Scientist: The target is a helix-turn-helix transcriptional regulator from Enterococcus cecorum, possibly just one domain of it: MNGYQKLKELRESKGLSIEEMAKLLGRTPKTYKRIEDGITLITGYNFLKRIKENFPDFDMNELYKS

The starting binder is an antibody Fv, numbered sequentially along each chain: VH: QVQLVQSGAEVKKPGSSVKVSCRASGGSSDVYVVSWVRQAPGQGLEWMGGIRPTYGLTHYAQKFQGRVTITADASTSTAYMELSSLRSEDTAVYYCARQERYYYDGSSYSGTGFEYWGQGTLVTVSS VL: AIRMTQSPSSVSASVGDRVTITCRASQSIKNRLAWYQQKPGKAPKLLIYSASSLESGVPSRFSGSGSGTDFTLTISSLQPEDFATYYCQQANYESSTFGPGTKVDIK

Here is the predicted structure of the unmutated complex.
Amino acid sequence: MNGYQKLKELRESKGLSIEEMAKLLGRTPKTYKRIEDGITLITGYNFLKRIKENFPDFDMNELYKS
Amino acid sequence: QVQLVQSGAEVKKPGSSVKVSCRASGGSSDVYVVSWVRQAPGQGLEWMGGIRPTYGLTHYAQKFQGRVTITADASTSTAYMELSSLRSEDTAVYYCARQERYYYDGSSYSGTGFEYWGQGTLVTVSS
Amino acid sequence: AIRMTQSPSSVSASVGDRVTITCRASQSIKNRLAWYQQKPGKAPKLLIYSASSLESGVPSRFSGSGSGTDFTLTISSLQPEDFATYYCQQANYESSTFGPGTKVDIK
Repeated sequence: MNGYQKLKELRESKGLSIEEMAKLLGRTPKTYKRIEDGITLITGYNFLKRIKENFPDFDMNELYKS
Repeated sequence: QVQLVQSGAEVKKPGSSVKVSCRASGGSSDVYVVSWVRQAPGQGLEWMGGIRPTYGLTHYAQKFQGRVTITADASTSTAYMELSSLRSEDTAVYYCARQERYYYDGSSYSGTGFEYWGQGTLVTVSS
Repeated sequence: AIRMTQSPSSVSASVGDRVTITCRASQSIKNRLAWYQQKPGKAPKLLIYSASSLESGVPSRFSGSGSGTDFTLTISSLQPEDFATYYCQQANYESSTFGPGTKVDIK
């Protein structure tokens, strides 16, 4: 299971829509969807920082598993 | 088992604001939504908006955008709905409702409906 | 916003009758539909969620069906406590809409 799948599982476990997750993580819904689908890399300090801030119990290492 | 208790009835003058509270007891889900629904006398139910208290995410019906503010205080398990610039047409019973479950339909999540309801708060707007 | 309609607006029925109420959405809502019962002076009560799933504690004489745009609530054998107004709801928590209601009265 790759990091994109873990990001999707996180969003779904919180009952969040693509639009809501995008808002929390500082992206457009389109760009967030592309990240979650593995089309766009999971990068950017502010994106990762917002994941940690909004989901403090999430293990960030899960995003880098292959 | 969740219980929702709302603040008491209010009588307001046109042009003023009202703030209704909704305190929850019971329940432990952190993925819940509190919604506000009103019902004018002899009329149907009208969804006004809602909040995800955990994230402070709000959603408003277009009709009420700009006049309604929904907030929550997680430390007291209380949600609030404030409606400003009151008119006689805003005379209604205002309900809070809470949703703790989601249904996955193969492409997105949606709510299962409003499982728990407050007792309602009558707001009367008259001069 | 998705518009919801209900039919009929009212029905007079006797205890034991089969009652059918329909709900129509202006565009597909898949199975994102809930049904509520409301008695005068009381908050609505959830009966059916996800179009066809019976809420806990709701009698089995209530059933829901449909998907997409057309939905039905059926009461297989009307009981005295079932005289009430019934509402459908497009149950998207980000933008929700209720139908106008169907009143079920004693004949």

Where does it sit?

Colleague: Mainly on the target's K14–L24 stretch, where a short loop joins two helices. All structures and outcomes here are computed, not measured in an assay. Binder residues carry the label VH or VL; the others belong to the target. Each round is compared with the parent, the best design so far.

Scientist: VL Y93, in CDR-L3, hydrogen-bonds to E20 and the G15 backbone, and packs on E20. How does VL Y93→H affect the bound state?

Colleague: It is predicted to be stabilised, so this becomes the parent. Histidine keeps only the hydrogen bond to E20, and the contacts don't explain the gain.

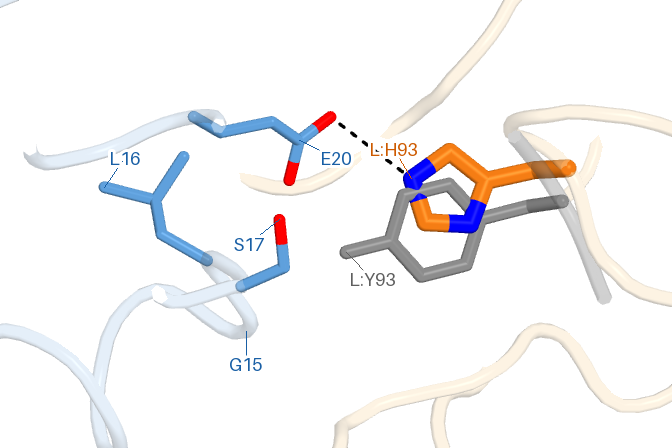
VL Y93→H beside G15, L16, S17 and E20, with the old side chain gray, the new one orange and target residues blue. Throughout, dashed lines are the polar contacts of just the one model drawn; the text follows the consensus of the predictions, so the two can differ.

Scientist: VH Y104, in CDR-H3, grazes E12. Should I expect VH Y104→W to boost binding?

Colleague: No, expect little change, and the parent stays. Tryptophan also just grazes E12, so its larger ring apparently finds no extra use.

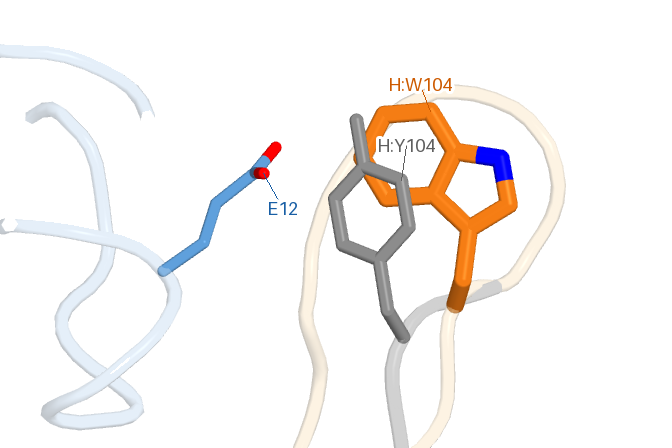
VH Y104→W near E12.

Scientist: VH L57, in CDR-H2, packs against E20, K23 and L24. Does VH L57→V, together with VH Y104→W, weaken or strengthen the grip?

Colleague: It weakens the predicted grip, and both are dropped. The variant cannot be placed reliably on the target. Since the tryptophan alone is neutral, suspicion falls on valine, which may be too short to reach the helix.

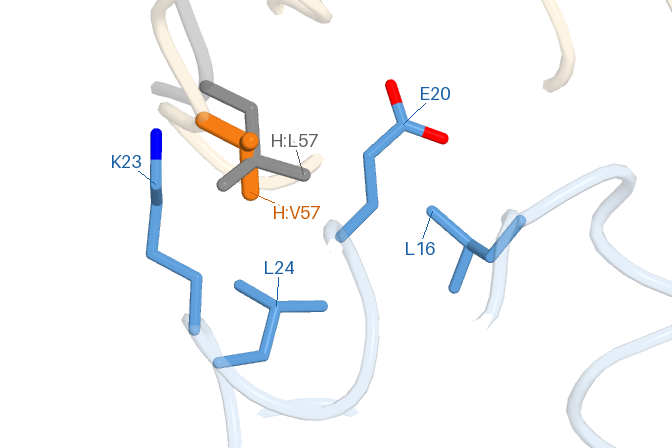
VH L57→V with L16, E20, K23 and L24.

Scientist: VH V31, in CDR-H1, rests on K14, while VH Y102, in CDR-H3, brushes G15. Do VH V31→I and VH Y102→F improve binding, or are they a liability?

Colleague: They improve predicted binding, and both carry forward. Isoleucine still rests on K14, and phenylalanine has no lasting contact. Elsewhere, VH S108 gains a hydrogen bond to the I18 backbone and VL H93 packs on E20. The Fv may be settling better, but neither mutation can be credited alone.

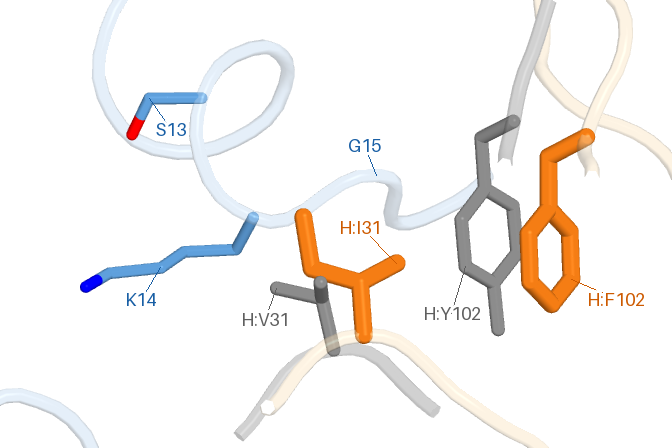
VH V31→I and VH Y102→F around S13, K14 and G15.

Scientist: In CDR-H3, VH Y104 skims K8 and E12, VH S108 bonds to the I18 backbone, and VH Y109 lies against E12 and G15. VL H93 bonds to and packs on E20. With VH Y104→W, VH S108→G, VH Y109→Q and VL H93→Y, does the variant bind more tightly than the parent?

Colleague: Yes, more tightly in the prediction, and all four are kept. VH W104 now covers E12, G15, L16 and S17, while VH Q109 only brushes E19. VH G108 bonds backbone to backbone with I18, and the VH G106 backbone reaches K33. VL Y93 holds E20 and adds a bond to the S17 backbone. VH T58 loses its backbone bond to K23, and VL E94 its packing on E20.

Perhaps shrinking VH Y109 frees room for the tryptophan while glycine lets the loop come closer, though this round can't separate the effects.

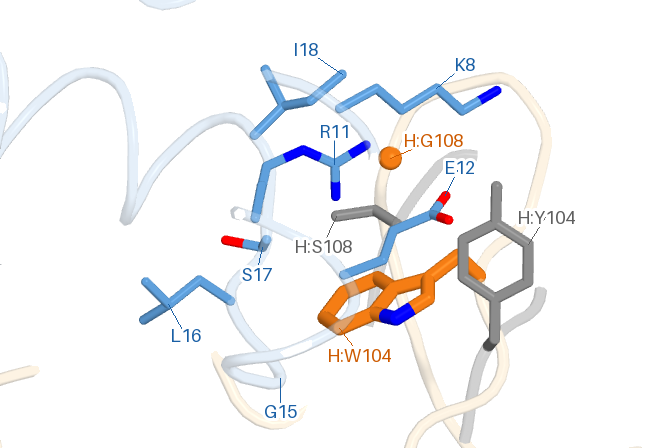
VH Y104→W and VH S108→G with K8, R11, E12 and G15 through I18.

Scientist: VH R52, in CDR-H2, forms a salt bridge with E20, bonds to the G15 backbone and packs on L16. VL Y93 holds S17 and E20. Would swapping the parent for VH R52→Y plus VL Y93→N improve our hit?

Colleague: No, a large setback is predicted. The new tyrosine bonds to G15 and E20 and packs on both and on L16, but has no charge for a salt bridge. Asparagine hardly reaches G15 or E20, and the VH G106 bond to K33 goes. Poorer pairing with E20 is a plausible cause, through either mutation.

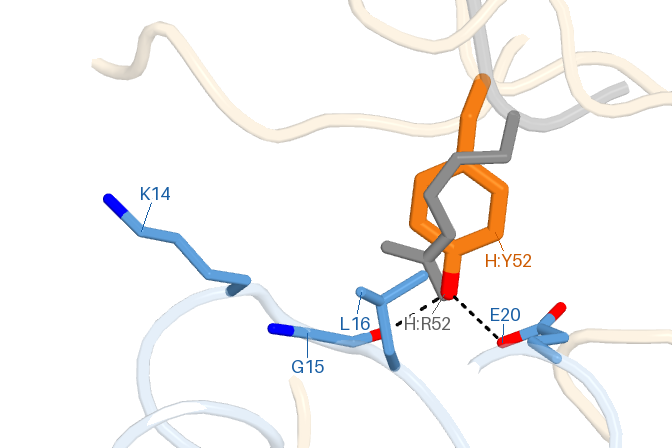
VH R52→Y among K14, G15, L16 and E20.

Scientist: VH H59, in CDR-H2, also bonds to and packs on E20. What does VH H59→D do to the bound state?

Colleague: It is strongly destabilised in the model. Aspartate makes no stable contact, probably because E20 repels it. The bonds from VL Y93 to E20, VL E94 to S17 and VH G106 to K33 also vanish. VH T58 regains K23 and VL E94 packs on E19, without making up the loss.

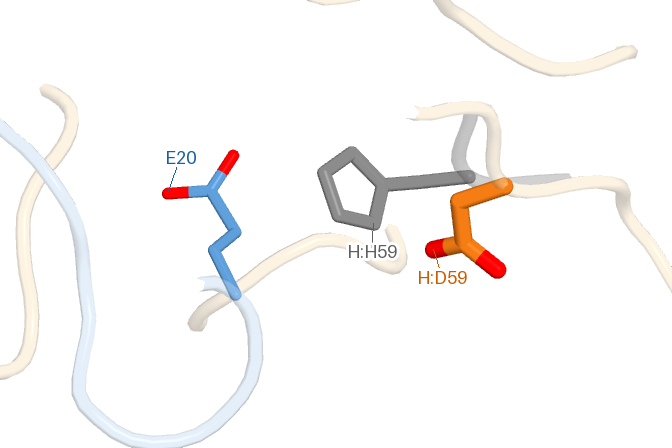
VH H59→D near E20.

Scientist: VH W104 spans E12, G15, L16 and S17. Should I expect a boost from VH W104→F?

Colleague: Yes, a boost is predicted, giving a new parent. Phenylalanine covers the same residues. The smaller ring may fit the loop more comfortably, but the contacts don't show why.

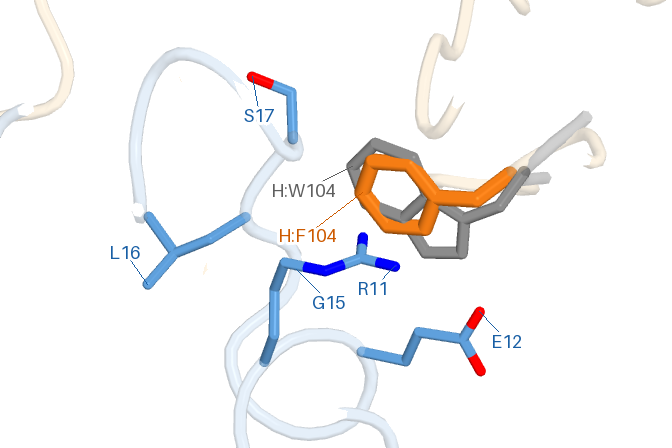
VH W104→F beside R11, E12, G15, L16 and S17.

Scientist: VH R52 touches G15 and L16 and pairs with E20. Does VH R52→M weaken or strengthen the grip?

Colleague: It greatly weakens the modelled grip, and no dependable binding position emerges. Methionine is long and flexible, but has neither arginine's charge nor its hydrogen-bond donors. Along with the tyrosine variant, this suggests the salt bridge matters.

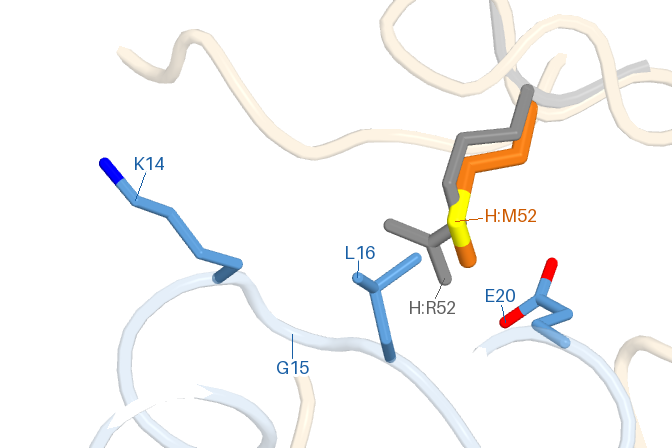
VH R52→M laid onto the parent's pose, with K14, G15, L16 and E20.

Scientist: VH L57 leans on E20, K23 and L24. Is VH L57→I an improvement or a liability?

Colleague: Neither; it's predicted to be neutral, so leucine stays. Isoleucine loses K23 but keeps E20 and L24. It is one carbon larger than valine, which may be enough to preserve the packing.

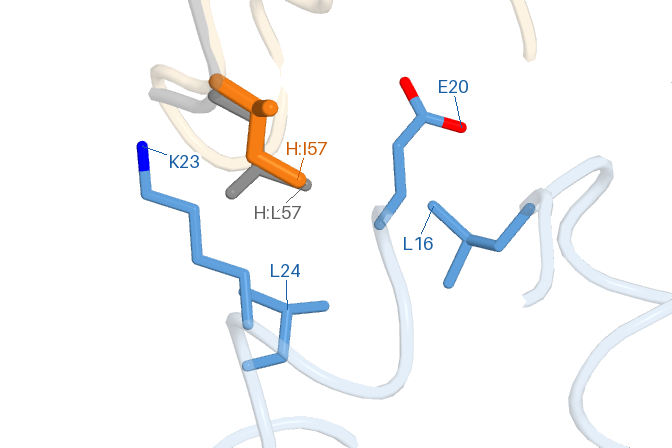
VH L57→I with L16, E20, K23 and L24.

Scientist: VL E94, in CDR-L3, hydrogen-bonds to S17 but lies near the like charges of E19 and E20. Does VL E94→Y bind more tightly than the parent?

Colleague: No, less tightly by prediction. Tyrosine packs on S17 and E19 without the hydrogen bond. VH T58 bonds to K23 again, and VH R52 loses its packing on E20. The S17 bond may be worth more than relief from repulsion.

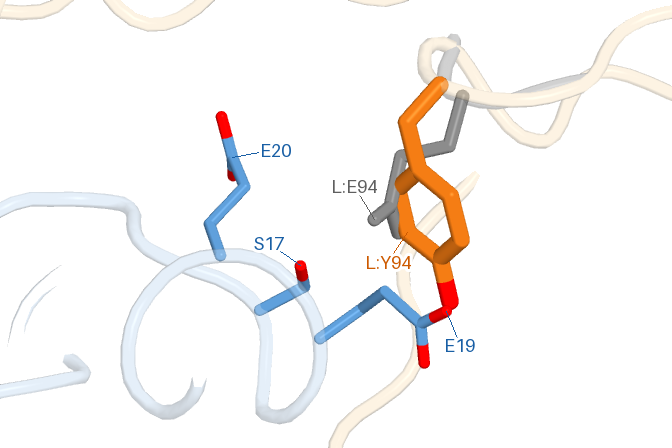
VL E94→Y beside S17, E19 and E20.

Scientist: VH Y55, in CDR-H2, sits against L16, L24 and F55. Would swapping in VH Y55→N improve our hit?

Colleague: No, a setback is expected. Asparagine only skims the two leucines, and VH R52 stops packing on E20. A small polar group probably covers this hydrophobic patch poorly.

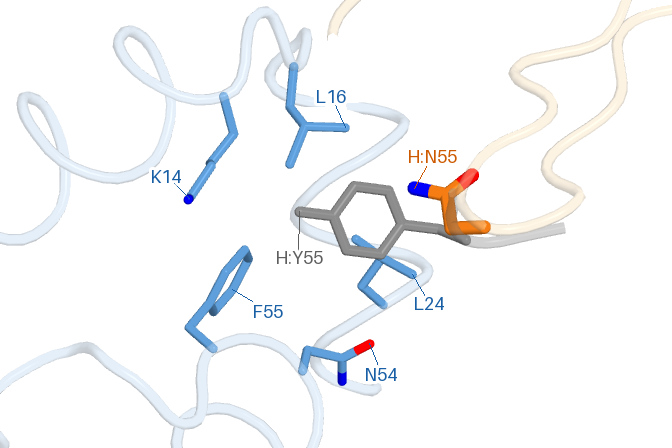
VH Y55→N with K14, L16, L24, N54 and F55.

Scientist: And how does VH Y55→G, at that same patch, affect the bound state?

Colleague: It is computed to be destabilised. Glycine keeps no lasting contact, so both results point to the missing ring.

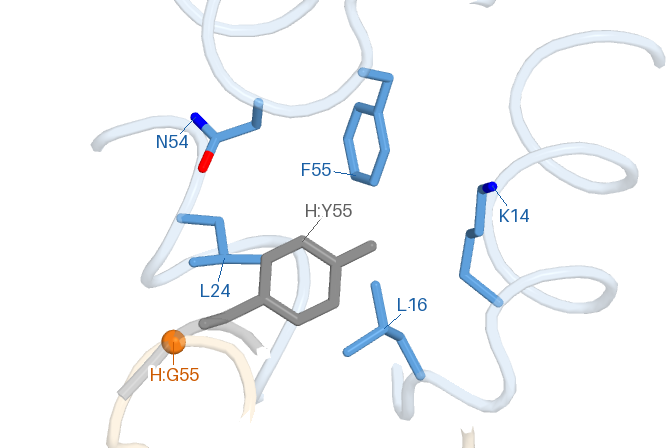
VH Y55→G with K14, L16, L24, N54 and F55.

Scientist: VH F102 now packs on G15. Should I expect VH F102→Y to boost binding?

Colleague: No, expect a decline. Tyrosine still meets G15, but the bonds from VH G106 to K33 and VL Y93 to S17 disappear. The hydroxyl may nudge the loops out of place.

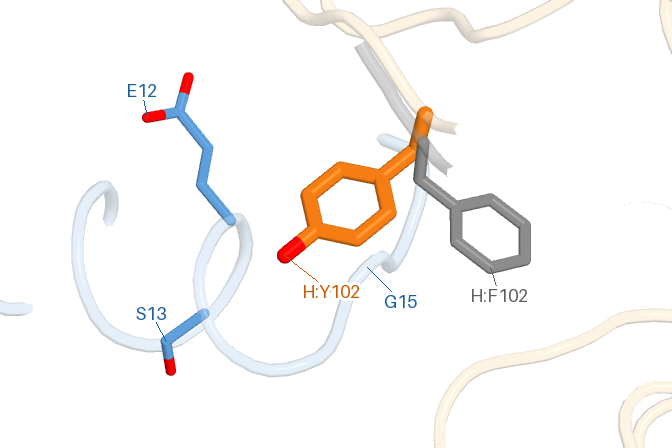
VH F102→Y near E12, S13 and G15.

Scientist: Does VH F102→L, at that same G15 contact, weaken or strengthen the grip?

Colleague: It sharply weakens the predicted grip. Leucine touches G15 too, yet VH R52 stops packing on E20, VH F104 leaves E12, and VL Y93 loses its S17 bond. A flat, nonpolar ring here seems to hold its neighbours in position.

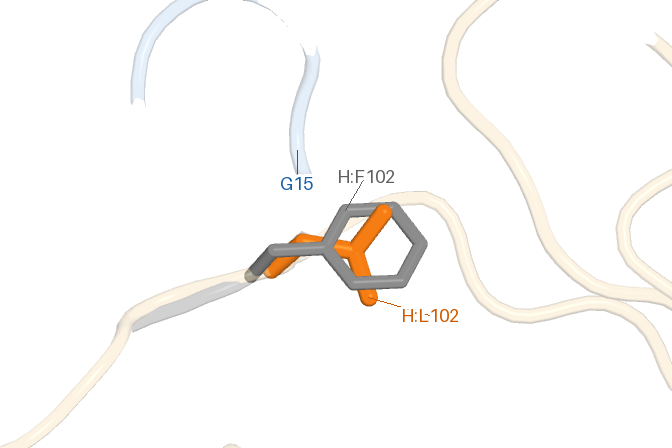
VH F102→L beside G15.

Scientist: VH T58, in CDR-H2, only brushes K23. Does VH T58→I help binding or hurt it?

Colleague: Neither in the prediction, and threonine stays. Isoleucine makes no persistent contact, so this side chain probably contributes little.

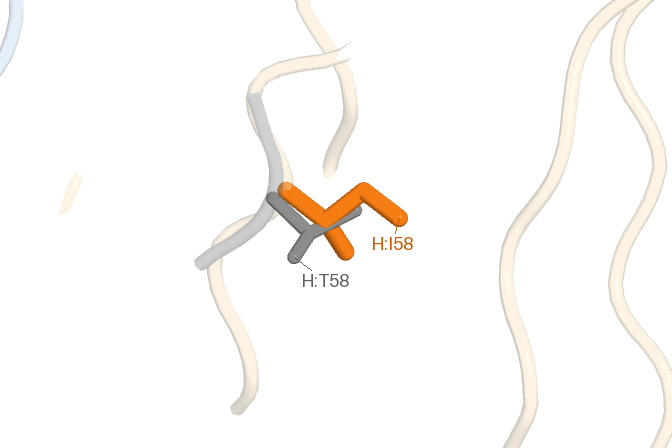
VH T58→I, with no target residue close enough to be drawn.

Scientist: Which design comes out best overall?

Colleague: The parent from the VH W104→F round, predicted to bind far better than the start and with a confidently modelled interface. It carries VH V31→I, VH Y102→F, VH Y104→F, VH S108→G and VH Y109→Q, while VL is back to its original sequence: VH: QVQLVQSGAEVKKPGSSVKVSCRASGGSSDIYVVSWVRQAPGQGLEWMGGIRPTYGLTHYAQKFQGRVTITADASTSTAYMELSSLRSEDTAVYYCARQERFYFDGSGQSGTGFEYWGQGTLVTVSS VL: AIRMTQSPSSVSASVGDRVTITCRASQSIKNRLAWYQQKPGKAPKLLIYSASSLESGVPSRFSGSGSGTDFTLTISSLQPEDFATYYCQQANYESSTFGPGTKVDIK

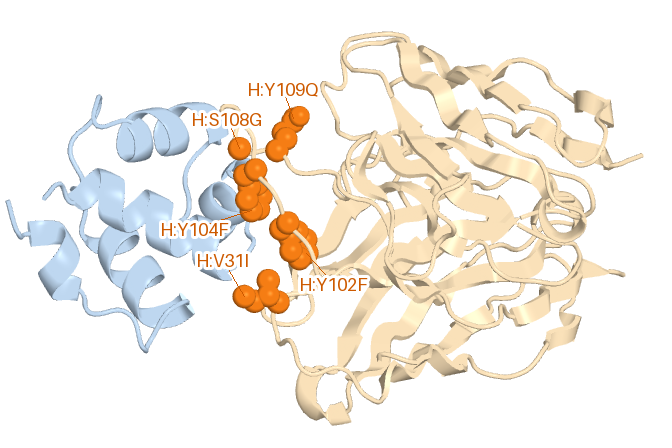
The whole final complex, target pale blue and binder pale orange, with side chains that differ from the start as orange spheres.

Scientist: So what does this target want from a binder?

Colleague: The predictions favor surrounding E20 with a positive charge and hydrogen-bond donors: VH R52, VH H59 and VL Y93. They favor an aromatic ring at VH 55 over L16, L24 and F55, with leucine or isoleucine at VH 57. Around G15, phenylalanine does best among the residues tried at VH 102 and VH 104. VL E94 earns its place despite the nearby acids, probably through S17. VH I31 on K14 and the backbone bonds from VH G106 and VH G108 complete the interface, though none is tested alone.

They disfavor removing the charge at VH 52, placing an acid at VH 59, shrinking VH 55 or VH 57, and putting tyrosine or leucine at VH 102.